# Fitting an antibody to a strand edge and helix of a PaaI family thioesterase

A site that mixes exposed backbone, greasy side chains and charge poses a threefold chemical problem. Backbone groups need hydrogen-bond partners, nonpolar surfaces need a matching shape, and charges are costly to bury unpaired. The site considered here, on a PaaI family thioesterase from Lactococcus, has all three features, and the binder is an antibody Fv. Every structure and outcome below comes from computational prediction, with no experimental test.

Target sequence: MTLIEQLDIQNLVLTPTGFTAQMPLGDFHAQPQGFLNGGATLAFAEVAAGMASNFLLDDKHFAVGQAVNGNHLNPTKAAGILFAQGLLLHKGGRTHVWELKFTDAREVLVAQATVTNAIVAKRYE

Starting design: VH: EVQLVQSGAEVKKPGESLKISCKGSGYSFADYPSGWVRQMPGKGLEWMGFILPKLSLINYAPSFQGQVTISADKSISTAYLQWSSLKASDTAMYYCARAIHPGFSHRFASWGQGTLVTVSS VL: DIQMTQSPSSLSASVGDRVTITCRASQSSKDWLAWYQQKPGKAPKLLIYAADKLGSGVPSRFSGSGSGTDFTLTISSLQPEDFATYYCQQKYGMLVTFGQGTKVEIK

The predicted pose of the binder on its target:
């Protein structure tokens, strides 16, 4: 079972300006005190932004994660659903930059992240 | 070998719900986008959206977002198109199709036979 | 709002004629442009992808060309089975759009 499968990201819906997605939370996502692990949130950010970038690209390129920076703003339990909203800030030939906001069911801002993807040409054309 | 078999024709009334299906065989269903295309009587093709089942990744055309739900069940290699409340203007032929390439492809090489949906009082 | 414009919307031609259909896309690379054929009562069939690559089993009388915003589907010698409606398709960002179609009819 891969990391992407273990995260259990669901309903990643592409929009004209970015995407929305959900991650149901459980024991896999918990840190030792039962709160959402900040690392799981950053993994969600990188995986979702990577998928969205790859959808934007032709079949001669692919996106790889270059940087993920995050701020964990409000603790939440590793239960319920974590909601993500991604906004494409920059679509360049060599980089995509995404801003992500993570909220819980009460719309409390749990975290914010920035993901930079490098755009790489496939070797064989 | 690659086959997409859609559920049968439907006759419904406005306000009713409906879920139509598209079962793919002869390929790795989860790895290829399954798309939906509407064709109203006497009209052209309209892109509705797709799902890439492996990633639970969904795209909707703007005019269809919020109007239909696209989903899939990987365990039975089946994609779905669903309405919560049908309108007479939903009367159309609906095609499912498999993308030509796995991953993030939107060009459709293999098509289902179509499902005719008729919504009338 | 992103639009594709196919020209002409319909045409009449005889068997053996050279037929050209154009598609103007607002923004597209040739890797995103495709052409489909649809006969009455049948599902569409992929003819051309990546602007100029033939789909599987597609006869060589079909060809595609173009780049940037202007693309052409050509049938070098029209056959009786080619009377159909033809659609272009593009992807622009997250949006995927079909052209309105071009009906090719027997003269």
């Amino acid at each position: 079972m891969t990391l992407i499968e273990q995260l259990d990201i669901q309903n990643l819906v592409l929009t004209p300006t970015g995407f929305t997605a959900q991650m149901p939370l459980g024991d896999f996502h918990a840190q030792p005190q039962g709160f959402l692990n900040g690392g799981a949130t950053l993994a969600f950010a990188e995986v979702a932004a990577g998928m969205a970038s790859n959808f934007l690209l032709d079949d001669k390129h692919f996106a790889v994660g270059q940087a993920v920076n995050g701020n964990h703003l409000n603790p939440t339990k590793a239960a319920g659903i974590l909601f993500a909203q991604g906004l494409l800030l920059h679509k360049g030939g060599r980089t995509h930059v995404w801003e992500l906001k993570f909220t819980d069911a009460r719309e409390v801002l749990v975290a914010q992240a920035t993901v930079t993807n490098a755009i790489v040409a496939k070797r064989y054309e | 070998e690659v086959q997409l078999v859609q559920s049968g024709a439907e006759v419904k009334k406005p306000g009713e719900s409906l879920k139509i299906s598209c079962k793919g065989s002869g390929y790795s269903f989860a790895d290829y986008p399954s798309g939906w295309v509407r064709q109203m009587p006497g009209k052209g093709l309209e892109w509705m959206g797709f799902i890439l089942p492996k990633l639970s990744l969904i795209n909707y055309a703007p005019s269809f977002q919020g109007q239909v739900t696209i989903s899939a069940d990987k365990s039975i290699s089946t994609a779905y198109l669903q309405w919560s409340s049908l309108k007479a203007s939903d009367t159309a032929m609906y095609y499912c199709a498999r993308a030509i390439h796995p991953g993030f492809s939107h060009r459709f090489a293999s098509w289902g036979q179509g499902t005719l949906v008729t919504v009338s009082s | 709002d992103i639009q594709m414009t196919q020209s002409p919307s319909s045409l009449s031609a005889s068997v053996g004629d050279r037929v050209t259909i154009t598609c103007r896309a607002s923004q597209s690379s040739k890797d995103w442009l495709a052409w489909y054929q649809q006969k009455p009562g049948k599902a569409p069939k992929l003819l051309i992808y990546a602007a100029d690559k033939l789909g599987s089993g597609v006869p060589s009388r079909f060809s595609g060309s173009g780049s940037g915003t202007d693309f052409t589907l050509t049938i070098s010698s029209l056959q009786p089975e080619d009377f159909a409606t033809y659609y272009c398709q593009q992807k622009y960002g997250m949006l995927v759009t079909f052209g309105q179609g071009t009906k090719v009819e027997i003269k």

Numbering is sequential along each chain rather than following an antibody scheme. Binder residues are labelled heavy or light, and unlabelled residues belong to the target.

At the outset, CDR-H2 pairs its backbone with the target strand spanning L12 to L14. Heavy F50, heavy F104, light K91 and light M94 surround F55 on a target helix. In the loop beyond, D59 forms a salt bridge with heavy R107, while D58 lies near the like charge of light D31. Each design mutates the incumbent, the best design so far, and is compared with it.

## 1. Heavy L57M and light W32F

Heavy L57, in CDR-H2, rests against target L12, L14 and M51, and light W32, in CDR-L1, lies against D58. With methionine and phenylalanine in their places, the design scores above the start and becomes the incumbent.

Heavy M57 keeps L12 and L14 but loses M51, while light F32 touches L57 as well as D58. The smaller ring may settle better against this loop, though the gain cannot be assigned to either mutation alone.

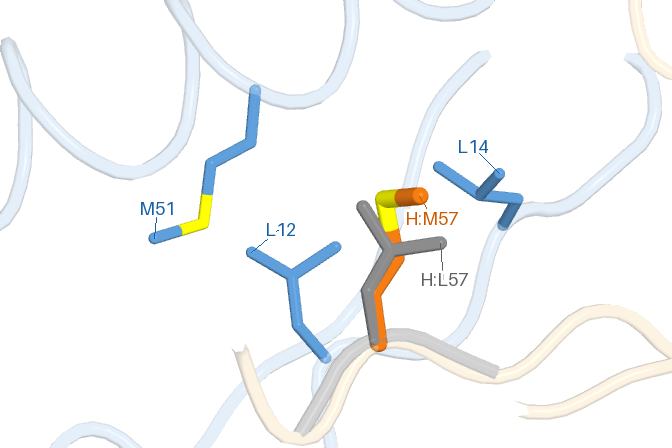
Heavy L57M beside target L12, L14 and M51, with the old side chain in gray, the new one in orange and target residues in blue. Dashes in these pictures mark polar contacts in a single prediction; the description keeps to bonds found in a majority of the models.

## 2. Heavy I58F and light F32W

Heavy I58 makes backbone hydrogen bonds with target L12 and L14, and light F32 touches L57 and D58. Enlarging both is predicted to impair binding severely, and the incumbent stands.

The model cannot place this antibody reliably, so its contacts are unknown. Since the starting design accommodates light W32, suspicion falls on heavy F58, whose ring may be too bulky beside the paired strands.

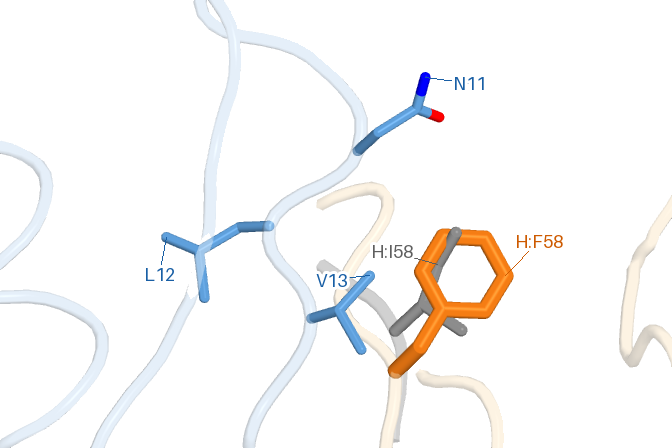
Heavy I58F with target N11, L12 and V13.

## 3. Light D31K and M94W

Light D31 sits against target D58 despite their shared charge. Light M94, in CDR-L3, reaches into a largely nonpolar hollow, touching L14, T15, P16, A52, F55 and L56. The lysine and tryptophan variant scores below the incumbent and is set aside.

Light K31 finds no lasting partner, so reversing the charge yields no salt bridge. Light W94 retains only L14, F55 and L56, suggesting that the indole is too large to seat fully.

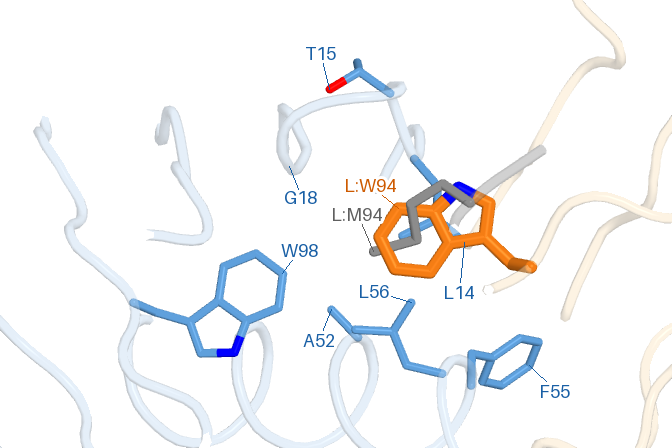
Light M94W with target L14, T15, G18, A52, F55, L56 and W98.

## 4. Heavy S56Y, heavy N59S and light F32M

Heavy S56 touches target Q10, hydrogen-bonds to the N11 backbone and pairs its own backbone with L12. Heavy N59 touches L14, and light F32 covers L57 and D58. Together the replacements score far below the incumbent, and none is kept.

Heavy Y56 touches Q10 and N11 and still pairs with L12, but the hydrogen bond to N11 disappears. Heavy S59 and light M32 keep their predecessors' partners. The lost bond may contribute, but the contacts do not fully explain so large a drop.

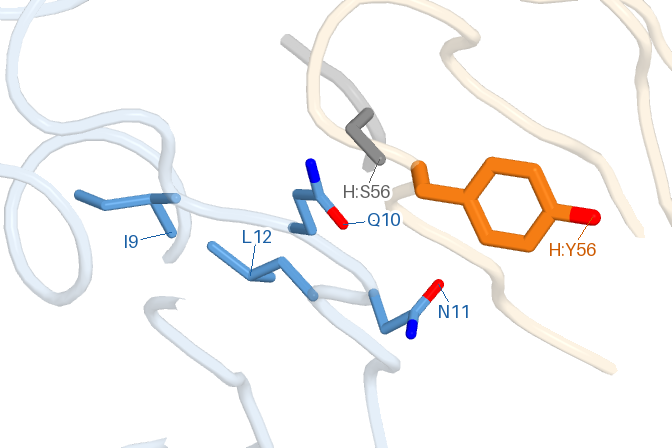
Heavy S56Y with target I9, Q10, N11 and L12.

## 5. Heavy H101R, heavy F104Y and light M94F

In CDR-H3, heavy H101 only grazes target D59, while heavy F104 lies across M51, N54 and F55. Light M94 occupies the hollow between strand and helix. Mutating all three is predicted to improve binding, and this design takes over as incumbent.

Heavy R101 forms a salt bridge with D59, and heavy Y104 preserves the helix contacts. Light F94 gives up P16 but adds G18 and W98, keeping L14, T15, A52, F55 and L56. A phenyl ring plausibly fills the hollow better than methionine, although the new charge pair may share the credit.

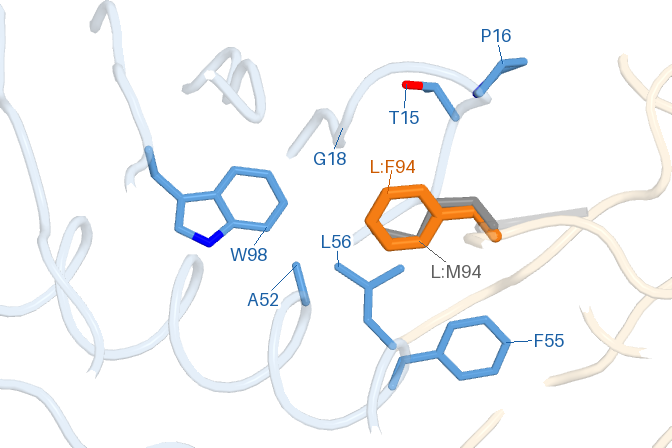
Light M94F with target T15, P16, G18, A52, F55, L56 and W98.

## 6. Heavy P33I and I58L

Heavy P33, in CDR-H1, has no consistent target contact. Heavy I58 touches V13 while pairing with L12 and L14. The resulting design scores above the incumbent, so both mutations are carried forward.

Heavy I33 just brushes F55. Heavy L58 preserves the backbone bonds and the V13 contact, and also reaches N11. Leucine branches farther from the backbone than isoleucine, which may let it lie better along the strand, but its contribution is not isolated.

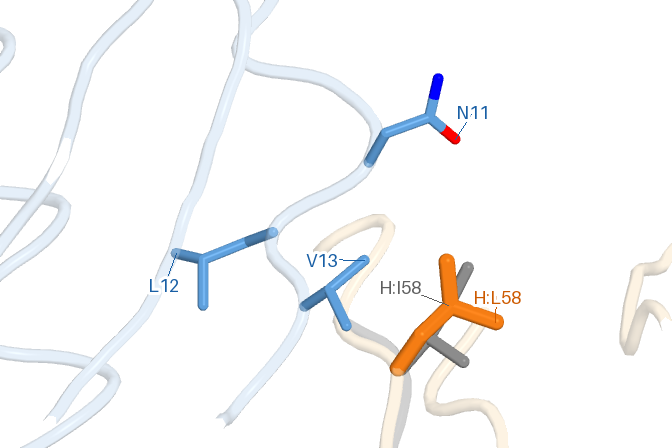
Heavy I58L with target N11, L12 and V13.

## 7. Heavy L58I and light F32Q

Heavy L58, against target N11 and V13, returns to isoleucine, and light F32, against L57 and D58, becomes glutamine. The pair is predicted to impair binding and is dropped.

Heavy I58 keeps its backbone bonds but loses both packing contacts, and light Q32 touches only D58. Reduced packing at both sites probably outweighs a new hydrogen bond from light K91 to the L56 backbone.

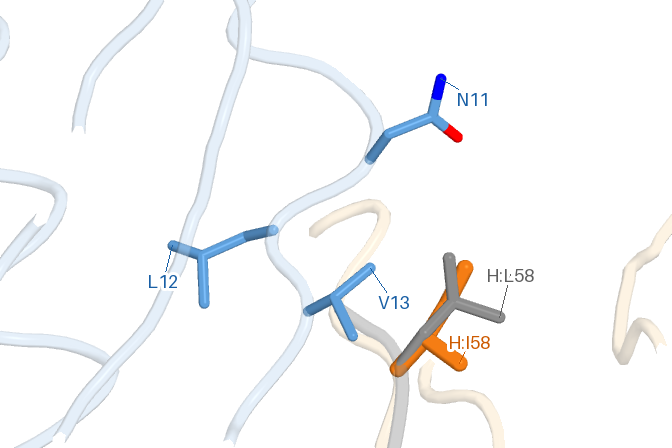
Heavy L58I with target N11, L12 and V13.

## 8. Heavy L55K and light K91R

Heavy L55 contacts target M51. Light K91 lies against F55 and hydrogen-bonds to its backbone near the end of the helix. With lysine and arginine substituted, the design scores below the incumbent, which is retained.

Light R91 packs against and hydrogen-bonds to both F55 and L56. Heavy K55 still meets M51, now joined by heavy M57, but heavy S56 loses its bond to N11. That loss, or a charge placed beside methionine, may cancel the benefit of the added contacts.

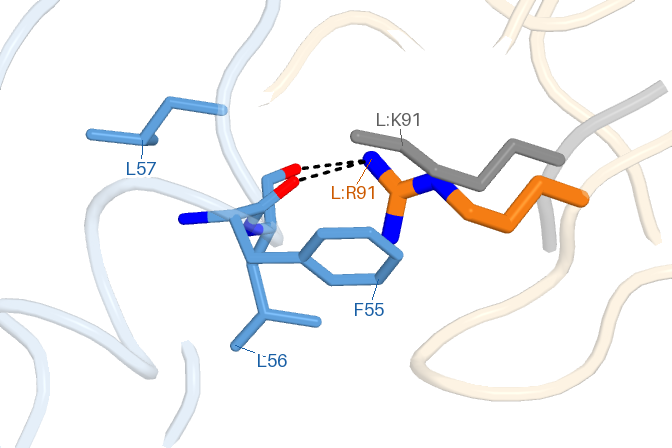
Light K91R with target F55, L56 and L57.

## 9. Light G93H and F94Y

Light G93 skims target F55 and L56, and light F94 fills the adjoining hollow. Introducing histidine and tyrosine is predicted to impair binding, leaving the incumbent in place.

Light H93 rests on L56, but light Y94 touches only L14, T15 and P16, losing G18, W98 and the helix. The hollow may not accommodate a hydroxyl, or replacing the flexible glycine may reshape the loop.

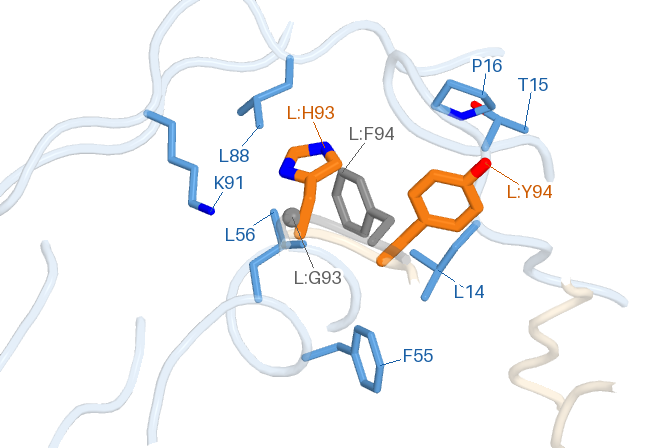
Light F94Y and G93H with target L14, T15, P16, F55, L56, L88 and K91.

## 10. Heavy I33V and light F94Q

Heavy I33 makes marginal contact with target F55, whereas light F94 spans the hollow from L14 to W98. The valine and glutamine variant falls far below the incumbent and is discarded.

Heavy V33 packs against F55, heavy N59 against L14 and light D31 against K60. Light Q94, however, keeps only L14 and T15, hydrogen-bonding to the T15 backbone. That bond seems a poor exchange for burying a ring against the helix and W98.

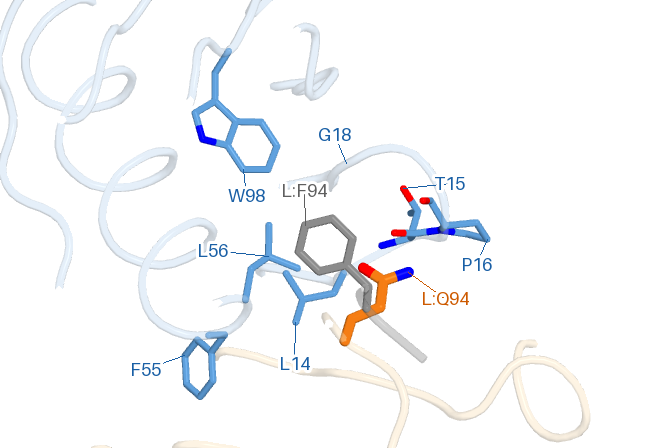
Light F94Q with target L14, T15, P16, G18, F55, L56 and W98.

## 11. Light D31N, K91R and L95V

Light D31 adjoins target D58, light K91 bonds to the F55 backbone, and light L95 has no persistent target contact. A large impairment of binding is predicted for this combination, so the incumbent remains.

Light N31 loses touch with D58, and light V95 gains no partner. Light R91 again engages F55 and L56, and heavy S56 again loses its N11 bond. Arginine may shift the antibody's seating, though the contacts leave the size of the drop unexplained.

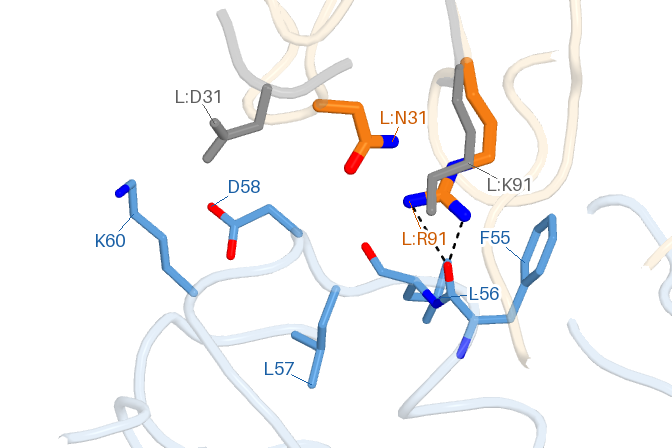
Light K91R and D31N with target F55, L56, L57, D58 and K60.

## 12. Heavy S56T, M57R and N59D

All three positions face the target strand. Heavy S56 bonds to N11 and L12, heavy M57 now lies against L14 and F55, and heavy N59 grazes L14. The triple mutant scores far below the incumbent and is not pursued.

No trustworthy binding geometry emerges. Two new charges beside nonpolar side chains would be costly to shield from water, and threonine may crowd the strand pairing, but these possibilities cannot be separated.

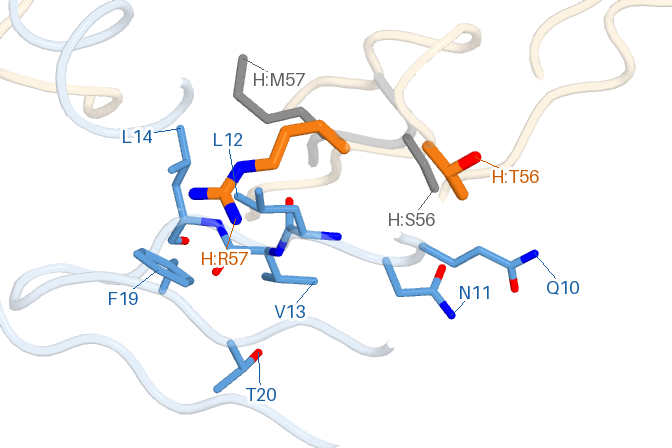
Heavy M57R and S56T, laid onto the earlier design's pose, with target Q10, N11, L12, V13, L14, F19 and T20.

## 13. Heavy R101L, heavy R107E and light K91R

In the incumbent, heavy R101 now only brushes target D59, while heavy R107 forms a salt bridge with it. Light K91 holds the F55 backbone. These mutations are predicted to impair binding and are not adopted.

Neither heavy L101 nor heavy E107 maintains a target contact, while light R91 reproduces the lysine's contacts. Heavy M57 gains M51 as heavy Y104 loses it. Replacing positive charge with negative near an acidic loop is a likely cause.

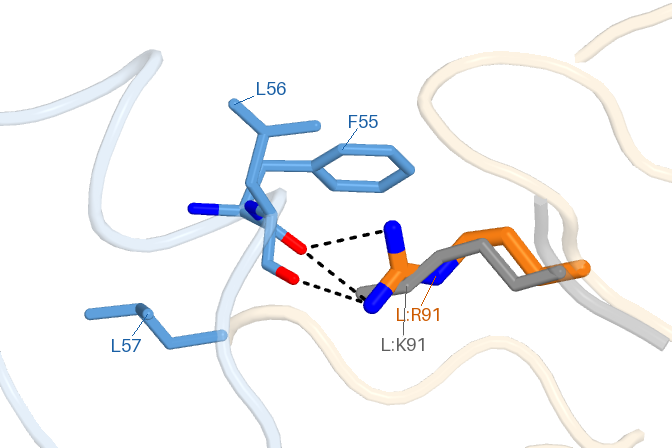
Light K91R with target F55, L56 and L57.

## 14. Heavy Y104S and light K91Y

Heavy Y104 covers target M51, N54 and F55, and light K91 also engages F55. With serine and tyrosine here, the design scores far below the incumbent, which is unchanged.

Heavy S104 scarcely reaches F55, and light Y91 has no stable contact. Heavy I33, heavy M57 and heavy R101 pack against F55, M51 and D59 respectively. However, heavy S56 loses its N11 bond, heavy Y60 leaves V13 and light D31 no longer packs on D58. Removing two supports from the helix appears to unsettle the wider interface.

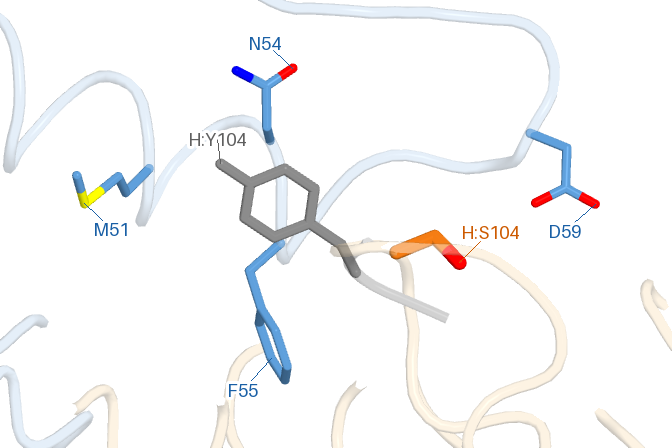
Heavy Y104S with target M51, N54, F55 and D59.

## What the target asks of a binder

Design 6 is the best overall, scoring far above the start with a confidently modelled interface. It carries heavy P33I, L57M, I58L, H101R and F104Y, together with light W32F and M94F.

Final design: VH: EVQLVQSGAEVKKPGESLKISCKGSGYSFADYISGWVRQMPGKGLEWMGFILPKLSMLNYAPSFQGQVTISADKSISTAYLQWSSLKASDTAMYYCARAIRPGYSHRFASWGQGTLVTVSS VL: DIQMTQSPSSLSASVGDRVTITCRASQSSKDFLAWYQQKPGKAPKLLIYAADKLGSGVPSRFSGSGSGTDFTLTISSLQPEDFATYYCQQKYGFLVTFGQGTKVEIK

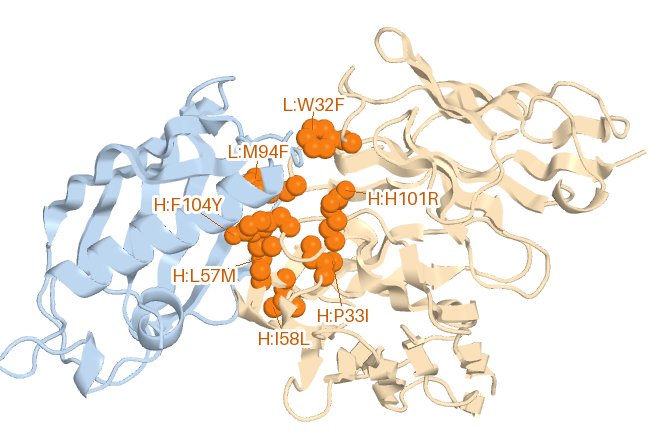
The final complex, with the target in pale blue, the binder in pale orange and side chains that differ from the start as orange spheres.

Because mutations are tested in groups, individual preferences remain inferences. Along the target strand, the predictions favor backbone pairing through heavy 56 and 58, with a small serine at heavy 56, a nonpolar methionine at heavy 57 and leucine at heavy 58. Around target F55, they favor aromatic rings at heavy 50 and 104, lysine at light 91, and phenylalanine at light 94 reaching toward W98. At the acidic loop, they favor arginine at heavy 107 against D59 and phenylalanine at light 32 over L57 and D58.

The predictions argue against bulky rings at heavy 56 or 58, new charges in CDR-H2, oversized or polar residues at light 94, and stripping the ring or positive charges from CDR-H3. Nor do they reward every apparently sensible change, since all designs that replace the like-charged light D31, or offer arginine at light 91, score below their incumbent.